A nanobody against a Rap1a immunity protein

The target was a Rap1a immunity protein domain-containing protein from Pseudoduganella plicata, possibly just one domain of it.

Target sequence: MTGQRLIHDMKADPRTGHNAVQRERAMGYLDGVMDAGAGTIWCPGRKDIPHELNYEVTDDIALLGPEKLKGNAAQLVLAALAAHYPCKPSRGKQ

Its site comprised an alanine-rich helical stretch from Gln75 to His84, nearby Asp60, Leu64 and Lys68, and loops carrying Thr40, Ile41 and Pro86 to Arg91. The binder was a nanobody, numbered here sequentially along its chain, and initially had no reliable pose on the target.

Starting nanobody: QVQLQESGGGLVQAGGSLRVSCAASGRTSDILYIAWFRQAPGKEREFLAAMVLGVLTSYGDSVRGRFTISRDYAKNSVDLQLDGLRPEDTAVYYCAASSTVIGAVLSELYDYWGQGTQVTVSS

Backbone model:
């Protein structure tokens, strides 16, 4: 899905049944993308991935301009996570 | 089709400061990362900092607190401010860009590179 569709679905008013279903699907998409990249693209540095990261990442993506929002949401999500939670360089000794 | 051009390198005394700039041109709308690396002779390229999605910043451990990445909207560039320079900071400083998701610290994953700008810090 696009970044634009992701932020639309995540920000839809959850009090309607249709919007609640779309939001739950977007939450599952985010969870899957985050899990797939954990430990390789981004490093959470703790036991479990906090659910609050879904909202943090959505807020980061919502700041992007329209051209970037046409991009692949999974790439945008992982890029934002890698910026906030970079993995340590495995070869970089002092 | 992205072209990167560094500028702002030079000779500076220890404890001094420099600002290096990376201008990007071509198909820049797909760029996810613009990053700064450096390479001293006989050493591997070292990750310094990245501007991610045009708004987020990430730093290498060795330069945190001394180097600052920022976007200059007037010049449409991604700049690296180098403060508290030491002779061991002497290197060629490279700008790199990627349009795909990568682990930002691995230089071999970046698709586009500038020619580099020399920074020399004398004691």
């Amino acid at each position: 899905m696009t970044g634009q569709r992701l932020i639309h679905d995540m920000k839809a008013d959850p009090r309607t049944g249709h919007n609640a279903v779309q939001r739950e699907r977007a939450m599952g998409y985010l969870d899957g993308v985050m899990d797939a990249g954990a430990g390789t693209i981004w490093c959470p540095g703790r036991k479990d991935i906090p659910h609050e990261l879904n909202y943090e990442v959505t807020d980061d993506i919502a700041l992007l301009g329209p051209e970037k929002l046409k991009g692949n949401a999974a790439q945008l999500v992982l890029a934002a996570l890698a910026a906030h939670y970079p993995c340590k360089p495995s070869r970089g000794k002092q | 089709q992205v072209q990167l051009q560094e500028s702002g390198g030079g000779l500076v005394q220890a404890g001094g400061s420099l600002r290096v700039s990376c201008a990007a041109s071509g198909r820049t709308s797909d760029i996810l990362y613009i990053a700064w690396f450096r390479q001293a002779p006989g050493k591997e390229r070292e990750f310094l900092a990245a501007m991610v999605l045009g708004v987020l910043t990430s730093y290498g451990d060795s330069v945190r607190g001394r180097f600052t990445i920022s976007r200059d909207y007037a010049k449409n560039s991604v700049d690296l401010q180098l403060d508290g320079l030491r002779p061991e900071d002497t290197a060629v400083y490279y700008c790199a860009a990627s349009s795909t998701v990568i682990g930002a610290v691995l230089s071999e994953l970046y698709d586009y590179w500038g020619q580099g700008t020399q920074v020399t810090v004398s004691s």

All structures and binding outcomes here came from computation, not experiment. Each variant introduced nanobody mutations into the parent sequence, the best design up to that point, and was compared with it.

The first variant, p.Gly103Pro in CDR3, left predicted affinity about the same. Proline restricts a backbone that glycine leaves flexible, but here it found no lasting contact with the target. The parent sequence was kept.

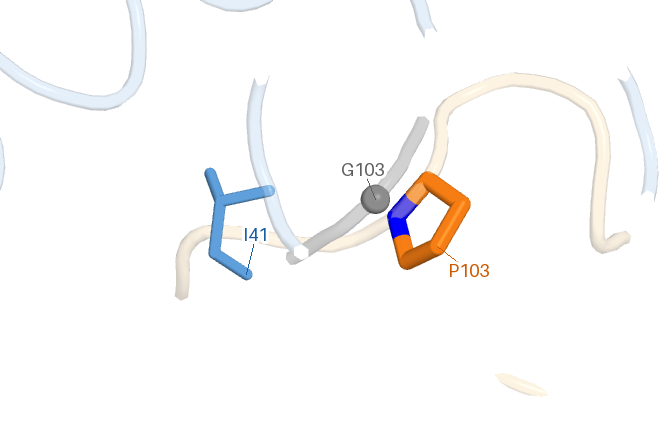
The p.Gly103Pro mutation near target Ile41, with the old side chain gray, the new one orange and the target blue. These views use one predicted model apiece and draw its polar contacts as dashes; only those that persist from model to model count as bonds in the text.

For p.Ser29Asp/p.Val101Phe, the predicted effect was negative, and the pair was dropped. It added a charge to CDR1 and an aromatic ring to CDR3, but with neither design convincingly placed, contacts could not explain the decline.

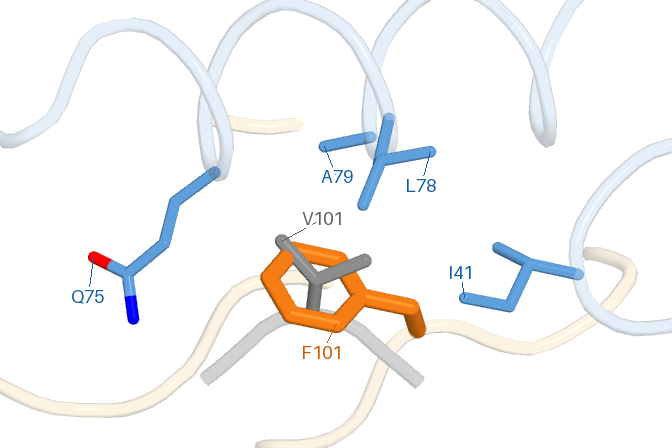
The p.Val101Phe mutation with target Ile41, Gln75, Leu78 and Ala79.

With p.Tyr33Phe/p.Leu106Ile, predicted affinity increased, and this became the parent sequence. A pose emerged in which Phe33 of CDR1 lay against target Ala79 and Ala82, while Ile106 in CDR3 had no consistent partner. Removing the tyrosine hydroxyl plausibly suited those methyl groups, although neither mutation was tested alone.

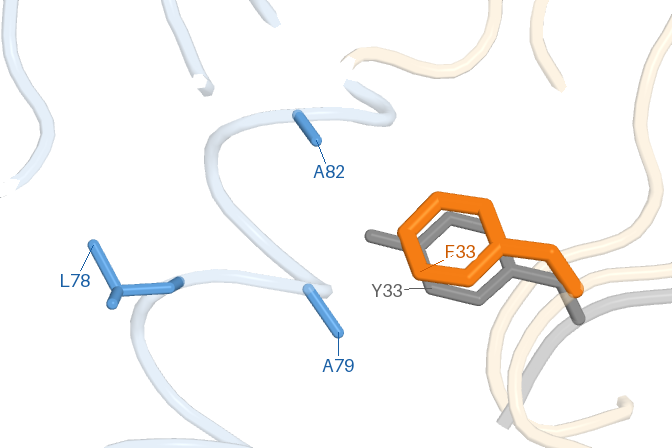
The p.Tyr33Phe mutation with target Leu78, Ala79 and Ala82.

The p.Ser107Ala variant scored level with the parent sequence and was set aside. Neither side chain at this CDR3 position kept in touch with the target, so the serine hydroxyl appeared dispensable.

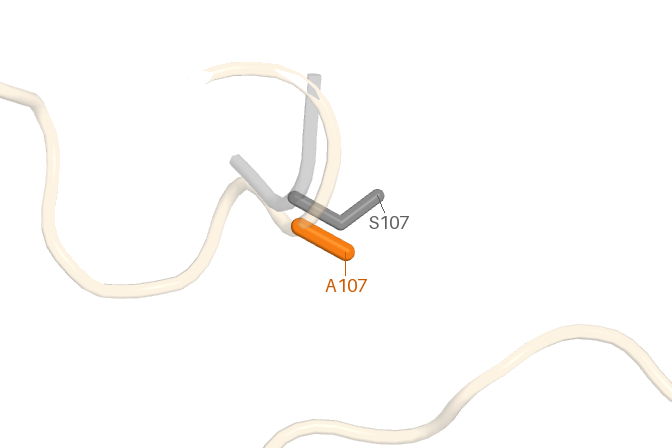
The p.Ser107Ala mutation, with no target residue close enough to draw.

Next, p.Leu56Arg/p.Val105Lys was predicted to weaken binding severely. Leu56 in CDR2 had rested against target Asp60, Ala80 and Ala83, and Val105 in CDR3 against target Pro89. With both made positively charged, no reliable pose remained. These largely nonpolar surfaces probably could not compensate for stripping water from a charge, even with Asp60 nearby. The variant was discarded.

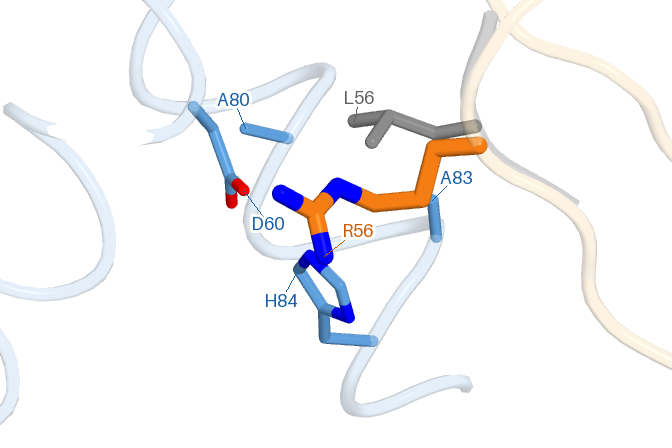
The p.Leu56Arg mutation, overlaid on the parent's pose, with target Asp60, Ala80, Ala83 and His84.

On the current parent sequence, p.Gly103Pro was predicted to boost binding. Glycine had only grazed target Thr40 and Ile41, whereas the proline ring settled against Ile41. Elsewhere, the backbone of nanobody Ile31 gained a hydrogen bond to target Lys68, and nanobody Leu53 reached target Ala80. Stiffening the loop perhaps paid off only once there was a pose to support. The proline was carried forward.

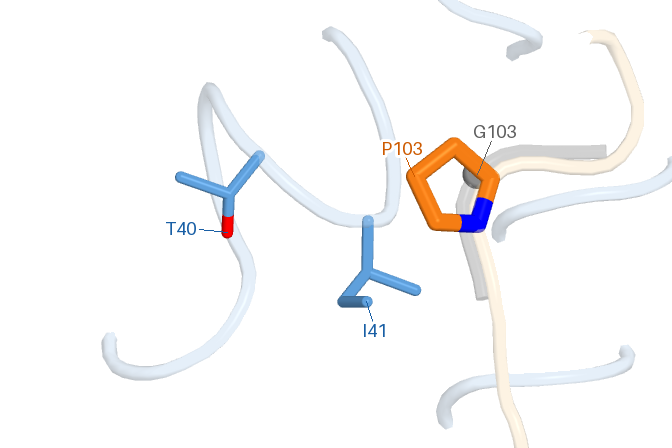
The p.Gly103Pro mutation with target Thr40 and Ile41.

The CDR2 variant p.Val52Leu/p.Gly54Ala scored far below the parent sequence and was not kept. Val52 had sat on target Ala79 and Ala83, and Gly54 had brushed target Lys68; afterwards the nanobody could not be placed with confidence. Extra bulk may have crowded the helix, or the loop may have needed glycine's flexibility.

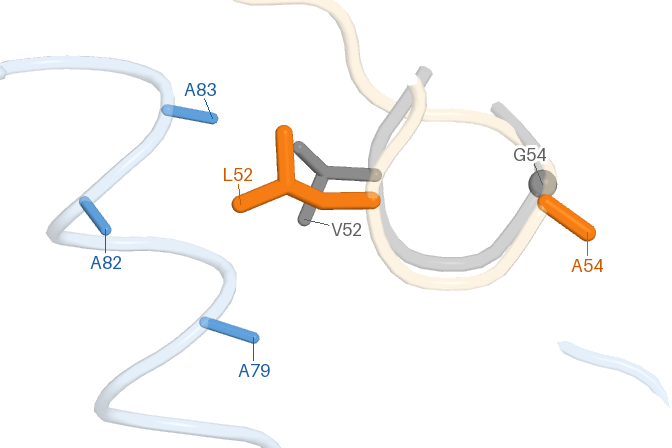
The p.Val52Leu/p.Gly54Ala mutations with target Ala79, Ala82 and Ala83.

Predicted affinity decreased sharply with p.Leu32Gln/p.Ser58Asp, which was also dropped. Leu32 in CDR1 had made no regular target contact, while Ser58 in CDR2 had lain against target Ala83, and the variant had no dependable pose. A carboxylate may have been unwelcome beside that alanine, though glutamine could equally have disturbed CDR1.

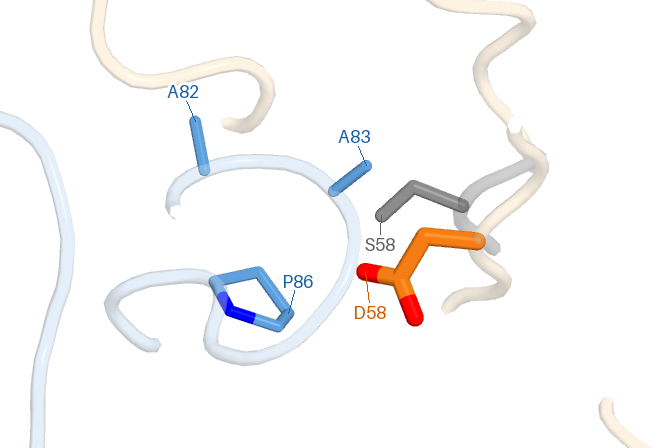
The p.Ser58Asp mutation with target Ala82, Ala83 and Pro86.

The predicted effect of p.Val105Leu/p.Leu109Asp was strongly positive, making it the new parent sequence. Valine had touched only target Pro89, but the longer leucine spanned Pro86 and Pro89, and nanobody Ile106 now met Pro89 too. Position 109, also in CDR3, had no stable contact before or after. Fuller nonpolar coverage of the proline rings offered a likely explanation, without excluding a contribution from the aspartate.

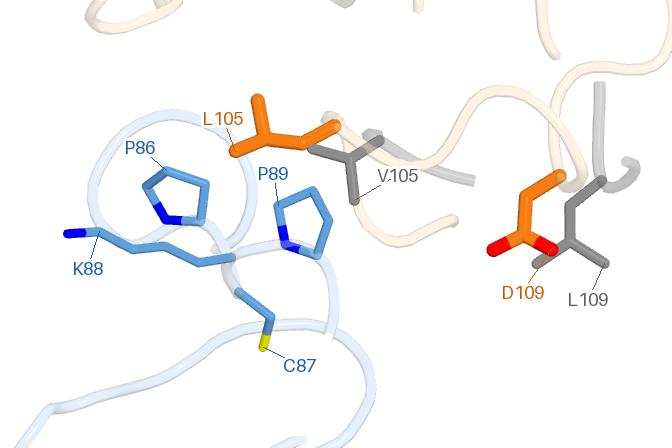
The p.Val105Leu/p.Leu109Asp mutations with target Pro86, Cys87, Lys88 and Pro89.

The p.Phe33Pro/p.Leu105Arg variant was predicted to diminish binding greatly and was abandoned. It removed the aromatic ring from target Ala79 and Ala82 and replaced the leucine on target Pro86 and Pro89 with a charged residue. No credible pose survived. As with lysine earlier, a charge at 105 accompanied the collapse, but both times another contact residue had also changed.

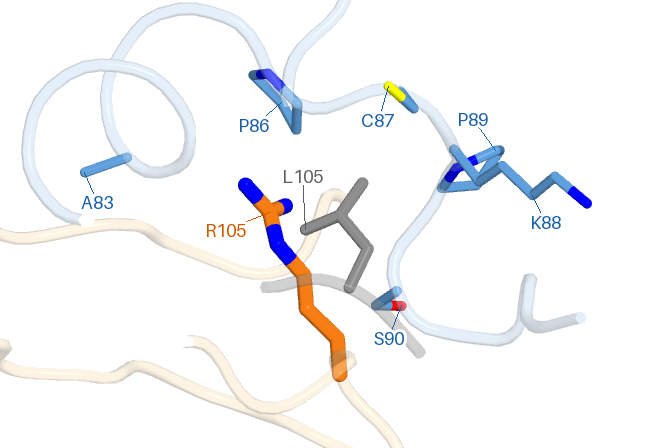
The p.Leu105Arg mutation with target Ala83 and Pro86 through Ser90.

Then p.Ala104Val/p.Ser107Gly was predicted to strengthen binding, and both mutations joined the parent sequence. Ala104 in CDR3 had only skimmed target Ala82, whereas the branched valine nestled against Ala82 and Pro86, apparently filling spare room. Position 107 still had no persistent contact, although glycine might have altered the loop's shape.

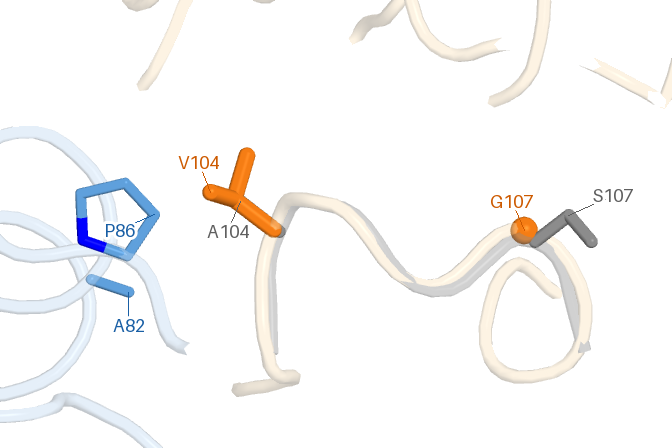
The p.Ala104Val/p.Ser107Gly mutations with target Ala82 and Pro86.

For p.Val52Ile/p.Leu53Ala, the predicted effect was strongly negative. Isoleucine retained valine's contacts with target Ala79 and Ala83. Leu53, however, had covered target Leu64, Ala79 and Ala80, and alanine reached only Leu64. Nanobody Leu56 also lost target His84. New contacts from nanobody Leu32 to target Ala79 and nanobody Val55 to target Leu64 did not compensate, suggesting that the shorter side chain left too much helix uncovered. The parent sequence stood.

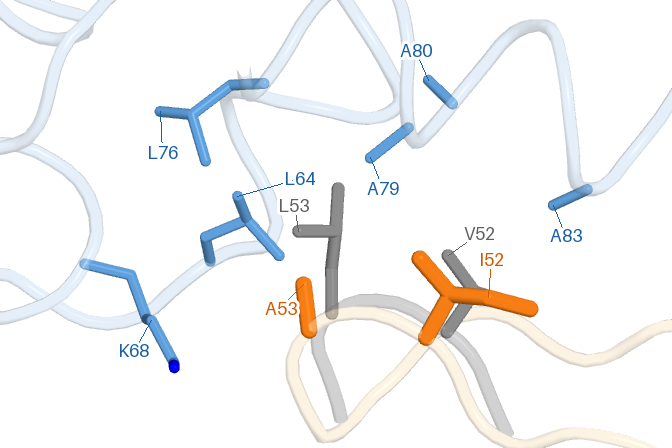
The p.Val52Ile/p.Leu53Ala mutations with target Leu64, Lys68, Leu76, Ala79, Ala80 and Ala83.

The reversion p.Pro103Gly scored far below the parent sequence, so proline stayed. By now the proline only grazed target Thr40 and Ile41, and glycine did much the same, also brushing Cys87. Yet the pose shifted, and nanobody Phe33, Ser58 and Val104 lost their packing against target Ala82, Ala83 and Pro86, respectively. This single mutation suggested that proline mattered mainly for holding CDR3 in shape.

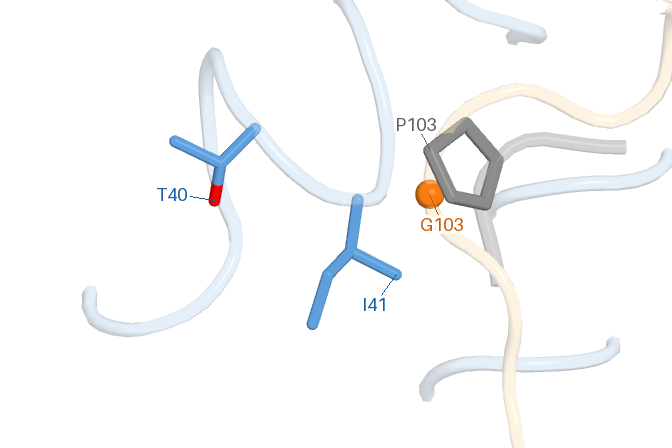
The p.Pro103Gly mutation with target Thr40 and Ile41.

With p.Ser58Thr/p.Val104Pro, predicted affinity was essentially unchanged, and the parent sequence was retained. Threonine, like serine, lay against target Ala83 and hydrogen-bonded to its backbone. Pro104 kept target Ala82 but gave up valine's contact with Pro86. Nanobody Leu105 gained target Lys88, while nanobody Phe33 lost Ala82, so the changes may have roughly cancelled.

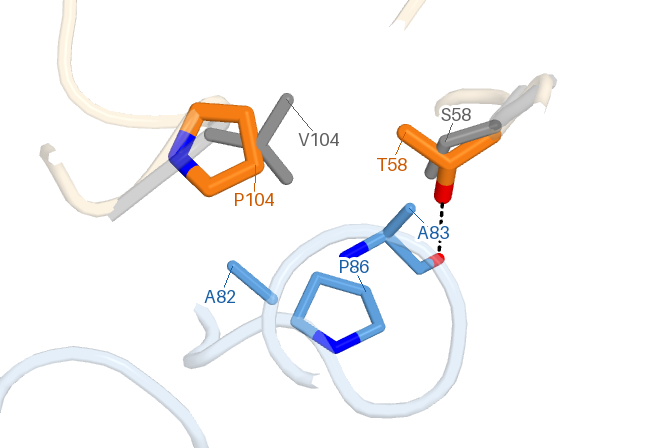
The p.Ser58Thr/p.Val104Pro mutations with target Ala82, Ala83 and Pro86.

The p.Val52Leu/p.Leu53Phe variant was predicted to weaken binding and was not adopted. Leu52 preserved the contacts with target Ala79 and Ala83, so leucine there did not always abolish the pose. Phe53 kept target Ala79 but traded Leu64 and Ala80 for Lys68 and Leu76. Nanobody Val55 and Pro103 gained packing on target Leu64 and Ile41, respectively. However, nanobody Ile31 lost its hydrogen bond to target Lys68, and nanobody Phe33 and Leu56 lost target Ala82 and Ala83. The bulkier pair may have pushed neighbouring residues off the helix.

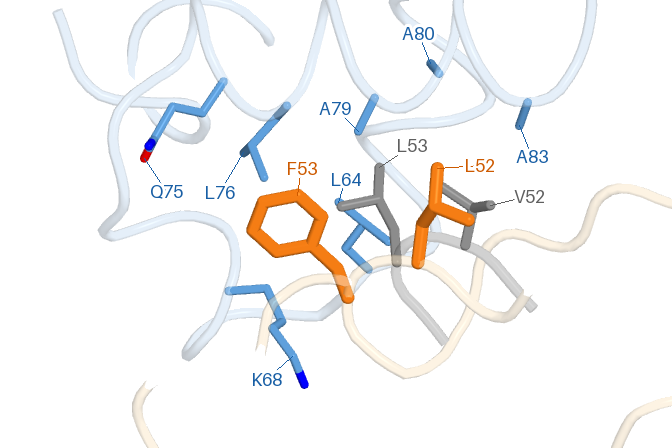
The p.Val52Leu/p.Leu53Phe mutations with target Leu64, Lys68, Leu76, Ala79, Ala80 and Ala83.

The predicted effect of p.Leu53Met was neutral, leaving the parent sequence in place. Methionine matched leucine's contacts with target Leu64, Ala79 and Ala80 and added Leu76, while nanobody Val55 reached Leu64. A flexible nonpolar chain of similar size seemed to fit, but extra contacts did not guarantee a better result.

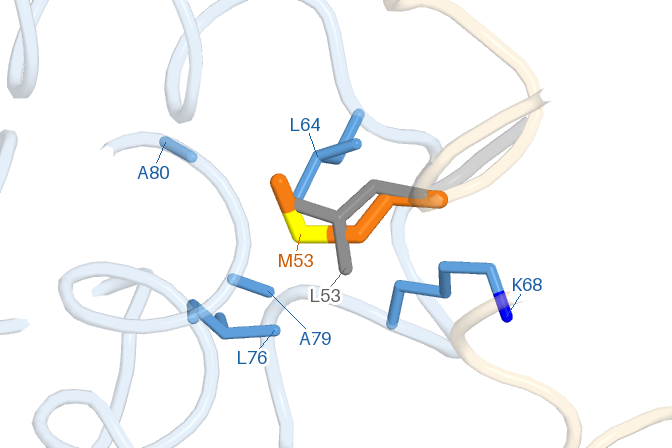
The p.Leu53Met mutation with target Leu64, Lys68, Leu76, Ala79 and Ala80.

The best design overall carried p.Tyr33Phe/p.Gly103Pro/p.Ala104Val/p.Val105Leu/p.Leu106Ile/p.Ser107Gly/p.Leu109Asp. It scored far above the starting nanobody and had a confidently predicted interface.

Final nanobody: QVQLQESGGGLVQAGGSLRVSCAASGRTSDILFIAWFRQAPGKEREFLAAMVLGVLTSYGDSVRGRFTISRDYAKNSVDLQLDGLRPEDTAVYYCAASSTVIPVLIGEDYDYWGQGTQVTVSS

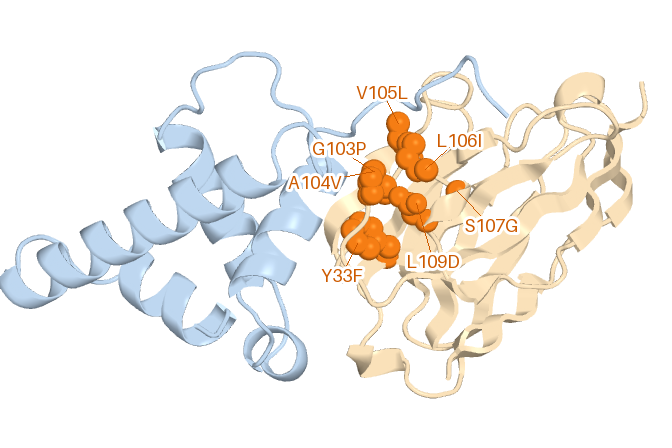
The whole final complex, with the target pale blue, the nanobody pale orange and side chains differing from the start as orange spheres.

For this target, the predictions favored well-fitted nonpolar side chains over the helical alanines and loop prolines. Nanobody Phe33 covered target Ala79 and Ala82, Val52 covered Ala79 and Ala83, and Leu56 lay across Asp60, Ala80, Ala83 and His84. Position 53 suited leucine or methionine against target Leu64, Ala79 and Ala80. Hydrogen bonds came from the nanobody's Ile31 backbone to target Lys68, and from a small hydroxyl side chain at 58 to the target's Ala83 backbone.

In CDR3, the predictions favored proline at 103, apparently for shape, amid aliphatic residues: Val101 on target Ile41, Gln75 and Leu78, Val104 on Ala82 and Pro86, Leu105 on Pro86 and Pro89, and Ile106 on Pro89. The clearest thing to avoid was glycine at 103 once the interface had formed. Paired mutations also argued, less conclusively, against charges at nanobody positions 56, 58 and 105, proline at 33, alanine or phenylalanine at 53, and extra bulk at 52 and 54.